# A minibinder for an accessory Sec system S-layer assembly protein

Target sequence: MFKFLSKNTEENMKKTGLDNTIDPGAILNGEEKEVQNSNRDVHTKIFYHPSWNISSEQRYVLNFLNNDLPPLKPYQLSLSGIELTKIPNAIIVSAFIRNSLPKAIKLQELPLSLLDENQEIIAQHVFDGNQLGEIPAESSMPWNFTFPKETIKKDAFSTENWTLAFNLAYTKHYLDLDESWEKALPQEEIERLQKIVEQLPKLKENELNLTGLQANIADNGDLHITVLIRNGSDKNMNLEKIPLRVVDATGDVIAEGGFSLNNFTVKANTTKPWTFIFPDSLIKKENIDLSRWSVSVIQ

Starting binder sequence: MKKSYYVLPLVRRDPDTGDLTIYLQPALKEIDEDDDGREKFTPEEYEENRRQALEEGYDEVSKPYRLEIDDDGNQKIIF

The target was an accessory Sec system S-layer assembly protein from Bacillaceae, possibly just one domain of it, and the binder was a 79-residue miniprotein. All structures and binding effects described here were computed, and none was measured.

The site comprised three target strands, Glu207 to Thr211, Met237 to Pro243 and Ser294 to Val297, with their adjoining loops. The binder's third strand paired through backbone hydrogen bonds with the first of these, and its seventh strand with the second. Each round made replacements in the running best, initially the starting design, and was compared with it.

## The edge near the target's C-terminus

Round 1 combined R13Q and Y65P, and predicted binding was weaker. Binder Arg13, on the second strand, had hydrogen-bonded to the backbone of target Val295. Binder Tyr65, on the sixth, had lain against target Gln299 and hydrogen-bonded to it. The variant could not be placed reliably on the target. Glutamine has less reach than arginine and proline disrupts strands, so either could have been responsible.

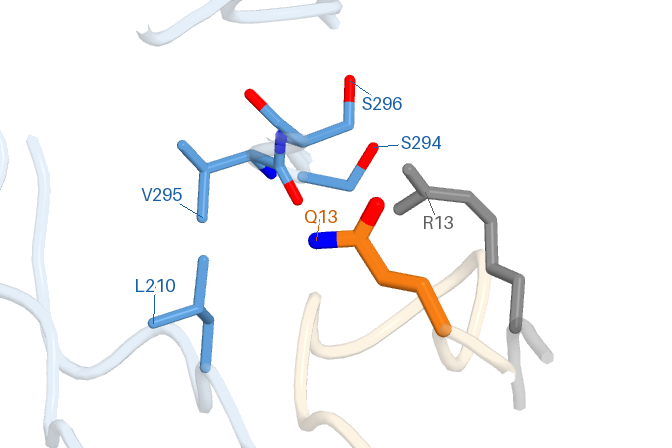
R13Q laid onto the earlier pose near target Ser294, Val295 and Ser296, with the old side chain gray, the new one orange and target residues blue. Dashes in these pictures mark polar contacts in a single prediction; some don't hold up in repeat predictions, and the text doesn't count them.

In round 2, K63P alone was expected to hurt. Binder Lys63 had rested against target Gln299 from a loop, and with proline the binding mode became uncertain. Proline may have removed a useful contact or forced the loop into another shape.

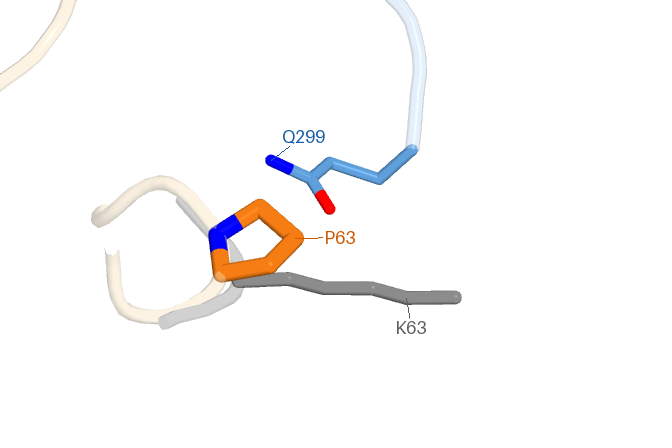
K63P laid onto the earlier pose beside target Gln299.

Round 3 paired Y65T with I77Y and was inferior by the score. Binder Ile77, on the seventh strand, had nestled against target Met237 and Leu239 while its backbone bonded to Asn238 and Glu240. No dependable pose emerged. Tyrosine may have been too bulky there, or threonine at 65 too short to reach target Gln299.

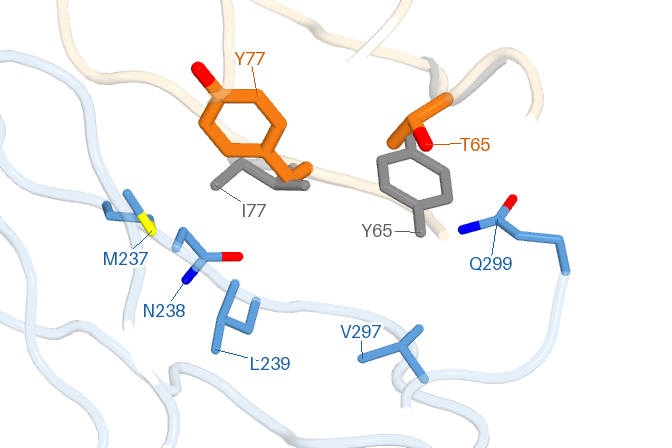
I77Y and Y65T, with target Met237, Asn238, Leu239, Val297 and Gln299.

The round 4 variant, carrying R13T, Y58N and I77Y, was expected to be a weaker binder. Besides changing binder Arg13 and Ile77, it shortened the loop residue Tyr58, which had hydrogen-bonded to target Glu207. Its placement was unresolved, and with three interface positions altered, no single cause could be assigned.

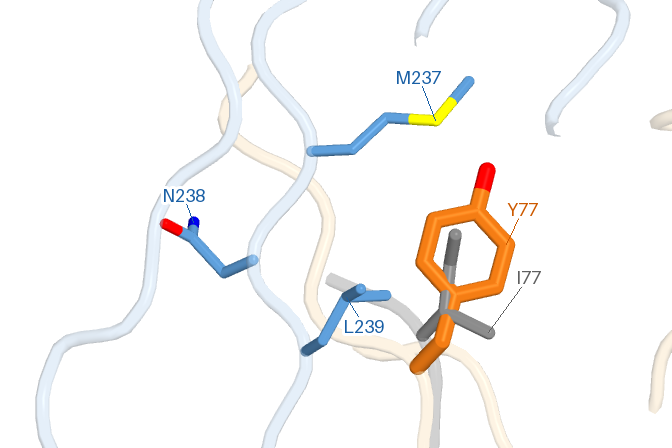
I77Y beside target Met237, Asn238 and Leu239.

Round 5 tried R13M by itself, and predicted binding was far weaker. Methionine keeps much of arginine's length, but its side chain cannot donate a hydrogen bond to the backbone of target Val295. The complex was no longer modelled with confidence, suggesting that arginine's polar tip mattered as well as its reach.

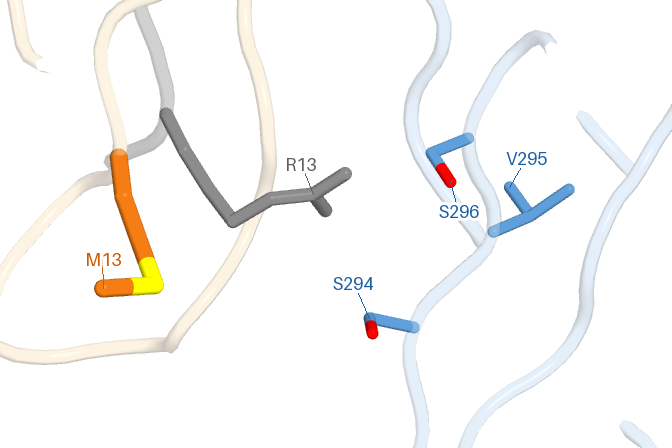
R13M near target Ser294, Val295 and Ser296.

## The binder's tail and the hydrophobic patch

T17I and I77Q, in round 6, were together expected to hurt greatly. Binder Thr17, in a loop, had only grazed target Trp293, whereas Ile77 had covered Met237 and Leu239. No trustworthy pose was found. A polar amide against those greasy side chains was a plausible cause, although the loop replacement could not be excluded.

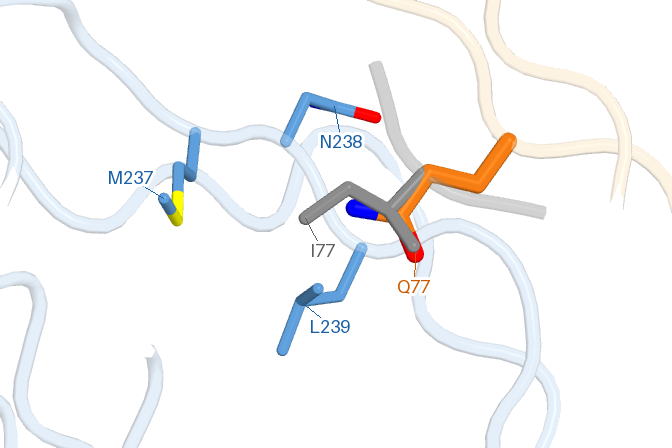
I77Q laid onto the earlier pose by target Met237, Asn238 and Leu239.

With F79L in round 7, the design was far inferior by the score. Phe79, the binder's terminal residue, had sat among target Leu208, Leu239, Ile242 and Val297. Leucine is also hydrophobic, yet the variant had no settled position on the target. This patch probably needed the size and flat shape of the phenyl ring. The starting design was still the running best.

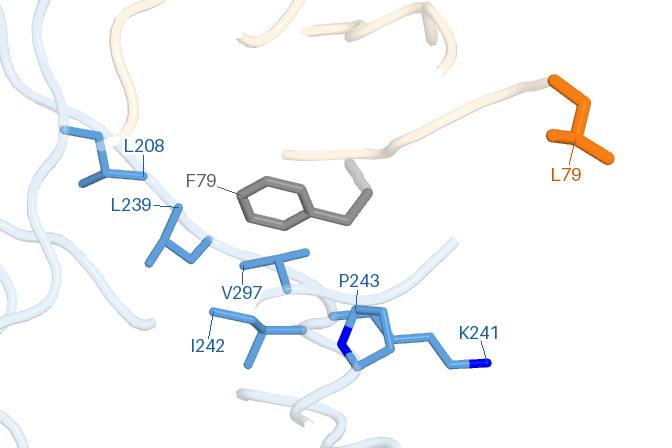
F79L laid onto the earlier pose among target Leu208, Leu239, Ile242, Pro243 and Val297.

## The third strand and the surrounding loops

Round 8 introduced D19A and Q25N, and predicted binding was stronger. Binder Asp19, on the third strand, had touched target Thr211 and hydrogen-bonded to the backbone of Gly212. Alanine kept only the Thr211 contact. In the loop beyond that strand, binder Gln25 had leaned on target Asn206, but asparagine found no steady partner. Binder Phe79 also lost contact with target Leu239.

These losses did not explain the gain. Removing a charge from a partly covered position can lower the cost of shedding water, but neither replacement was tested alone. Both were carried forward in the new running best.

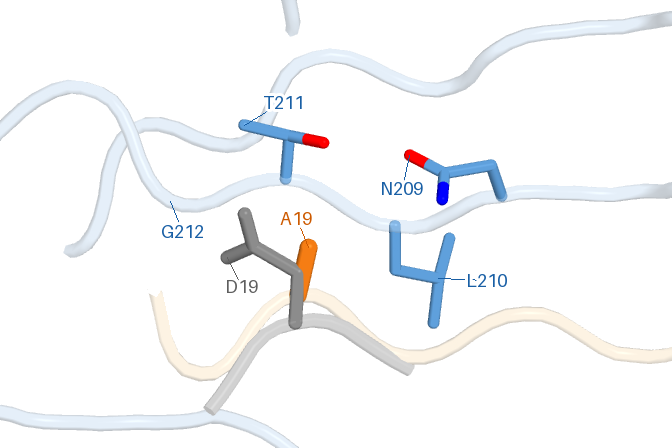
D19A beside target Asn209, Leu210, Thr211 and Gly212.

Round 9 brought together T17F, A19V and K63N, giving what was expected to be a much weaker binder. The original residues had lain near target Trp293, Thr211 and Gln299, respectively, and the new arrangement could not be established. Added bulk at binder positions 17 and 19 may have crowded the site, or the shorter side chain at 63 may have lost its hold.

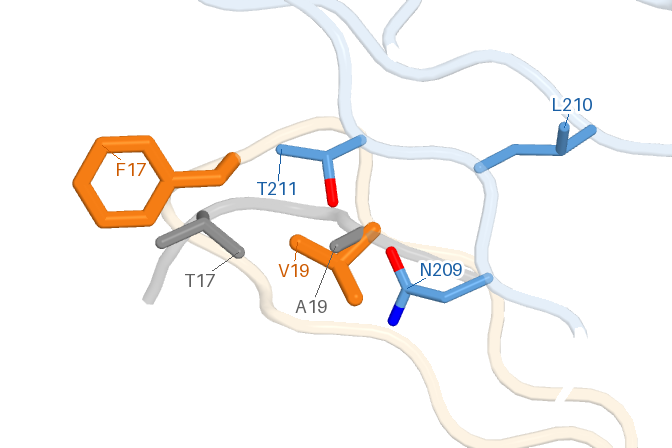
A19V and T17F, with target Asn209, Leu210 and Thr211.

Y58M with I78V, in round 10, was inferior by the score. Binder Tyr58 had hydrogen-bonded to target Glu207, which methionine merely brushed. At binder position 78, on the seventh strand, both isoleucine and valine made only glancing contact with target Glu240. Loss of the tyrosine hydroxyl was therefore the likelier explanation, though it was not isolated.

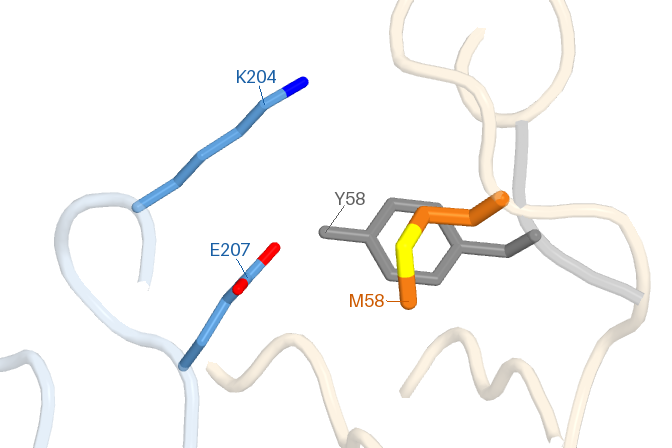
Y58M near target Lys204 and Glu207.

## The seventh strand and the opposite flank

For round 11, which combined D72S, I77T and F79W, predicted binding was much weaker. Binder Asp72 had bonded from a loop to target Lys235 through its backbone, something serine could in principle preserve. Ile77 had met target Met237 and Leu239, and Phe79 now met Leu208, Ile242, Pro243 and Val297. The variant yielded no credible pose. Threonine may have been too polar or tryptophan too large for these surfaces.

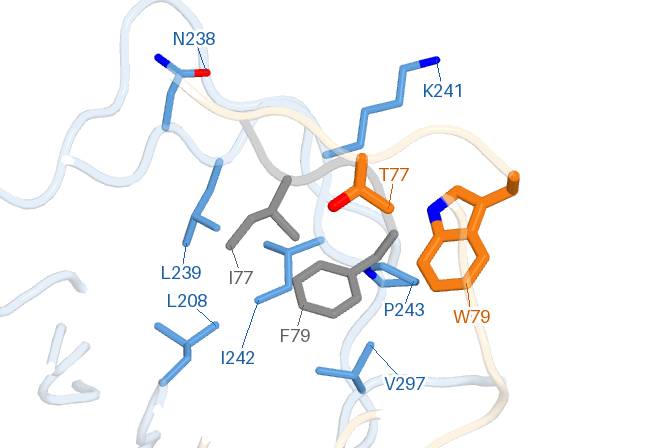
F79W and I77T laid onto the earlier pose, with target Leu208, Leu239, Ile242, Pro243 and Val297.

Round 12 made the single replacement R13H, which was expected to hurt. In the running best, binder Arg13 hydrogen-bonded to target Ser296 as well as the Val295 backbone. Histidine only skimmed Ser294 and Val295. Binder Leu20 gained contact with target Ser296, while Phe79 lost Leu208. Taken with the glutamine, threonine and methionine variants, this suggested that position 13 needed both length and a hydrogen-bond donor.

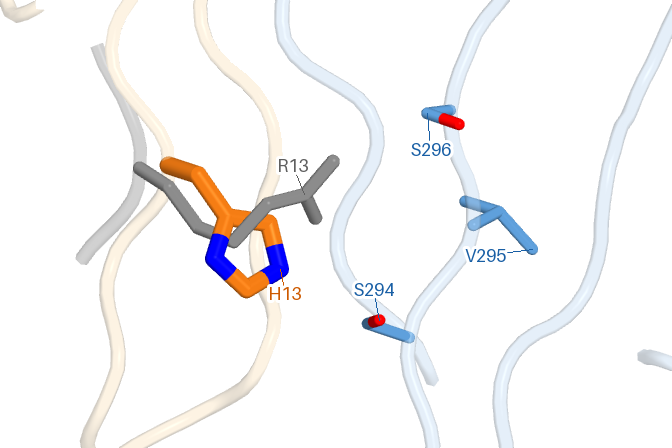
R13H beside target Ser294, Val295 and Ser296.

Round 13 tested Q75M, and the result was expected to be a stronger binder. Binder position 75, on the seventh strand, kept its backbone bonds to target Asn236 and Asn238. Methionine added a contact with target Met237 that glutamine had made at the start but lacked in the running best. Binder Asn25 also reached target Asn206 and Phe79 regained Leu239, although Ile77 lost its backbone bond to Glu240. A flexible nonpolar side chain probably suited Met237 better than an amide did. Q75M joined the running best.

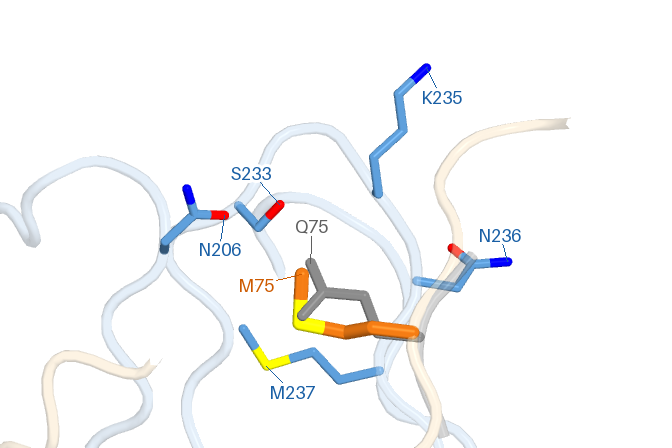
Q75M with target Asn206, Ser233, Lys235, Asn236 and Met237.

## The paired strands and the binder's own fold

D16F, I22T and I77F made round 14 far inferior by the score. Binder Asp16, in a loop, had by then only faint contact with target Arg292, and phenylalanine met Pro201 instead. Binder Ile22, on the third strand, had lain against target Leu208 and paired with its backbone. Threonine paired with Leu210 and touched Val297. Binder Phe77 contacted target Leu208, Met237 and Leu239, but lacked the backbone bond to Asn238.

The whole binder had shifted. Its Arg13 lost the bonds to target Val295 and Ser296 and approached the like-charged Arg292, and its Pro15 lost a backbone bond to that residue. Fresh contacts, including binder Leu20 with target Ser294, apparently did not offset the altered strand pairing.

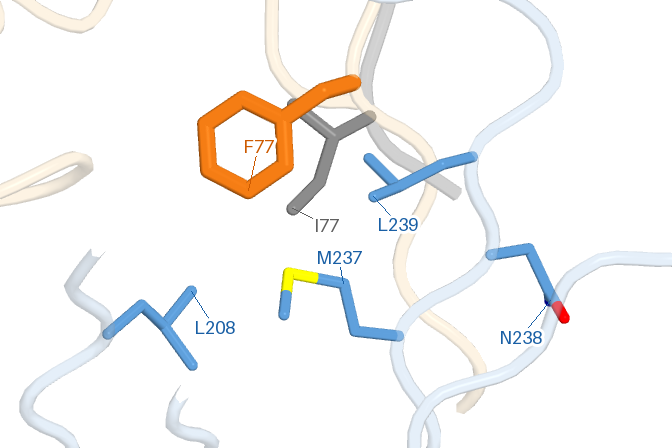
I77F among target Leu208, Met237, Asn238 and Leu239.

In round 15, L10M, V11L and P43E together were expected to help. Binder positions 10 and 11 lay on the second strand and 43 in the helix, and none touched the target steadily before or after. Contacts thus offered no explanation, although an effect on the binder's own fold was possible. All three were kept in the running best.

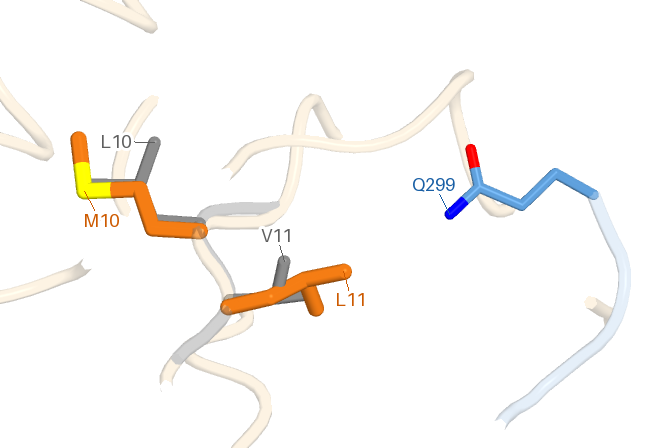
V11L and L10M, with target Gln299.

Round 16 combined L20F, Y23N and E55A, and predicted binding was weaker. On the third strand, binder Phe20 kept leucine's contact and backbone pairing with target Leu210 and reached Ser296 and Val297, but lost the backbone bond to Asn209. Binder Tyr23 had covered target Asn206 and Glu207, while asparagine met only Glu207. Helix position 55 stayed clear of the target. New contacts appeared elsewhere, including binder Leu11 with target Gln299 and Ile22 with Val297, but apparently did not compensate. None of these replacements was kept.

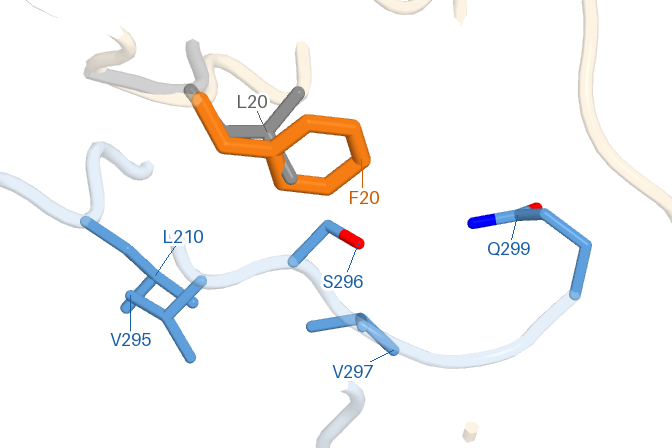
L20F near target Leu210, Val295, Ser296, Val297 and Gln299.

## The complete interface

The overall best design came from round 15 and carried L10M, V11L, D19A, Q25N, P43E and Q75M. Its interface was modelled with confidence, and its predicted binding was far stronger than the starting design's.

Final binder sequence: MKKSYYVLPMLRRDPDTGALTIYLNPALKEIDEDDDGREKFTEEEYEENRRQALEEGYDEVSKPYRLEIDDDGNMKIIF

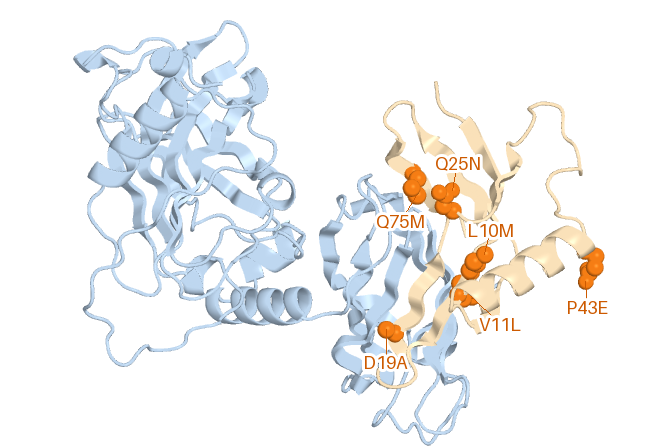
The final complex, with the target pale blue, the binder pale orange and side chains that differ from the start as orange spheres.

## What this target wants

The predictions favored a binder that kept its strand pairing: residues 20 to 24 along target Asn206 to Leu210, and residues 75 to 77 along Asn236 to Asn238. They favored well-fitted nonpolar side chains alongside, with binder Met75 against target Met237 and Phe79 in the patch formed by Leu208, Leu239, Ile242, Pro243 and Val297. Binder Ile77 and a small, uncharged Ala19 also belonged to the preferred design, though those positions were only changed in combinations.

Among polar contacts, the clearest preference was for binder Arg13, reaching target Val295 and Ser296. Binder Tyr58 and Arg12 engaged target Glu207, and Lys76 formed a salt bridge with Glu240, although Arg12 and Lys76 were never varied.

The predictions argued against shortening Arg13 or removing its polar tip, shrinking Phe79 and placing proline at 63. More tentatively, they disfavored polar or aromatic residues at 77, and extra bulk that added contacts at the expense of backbone pairing.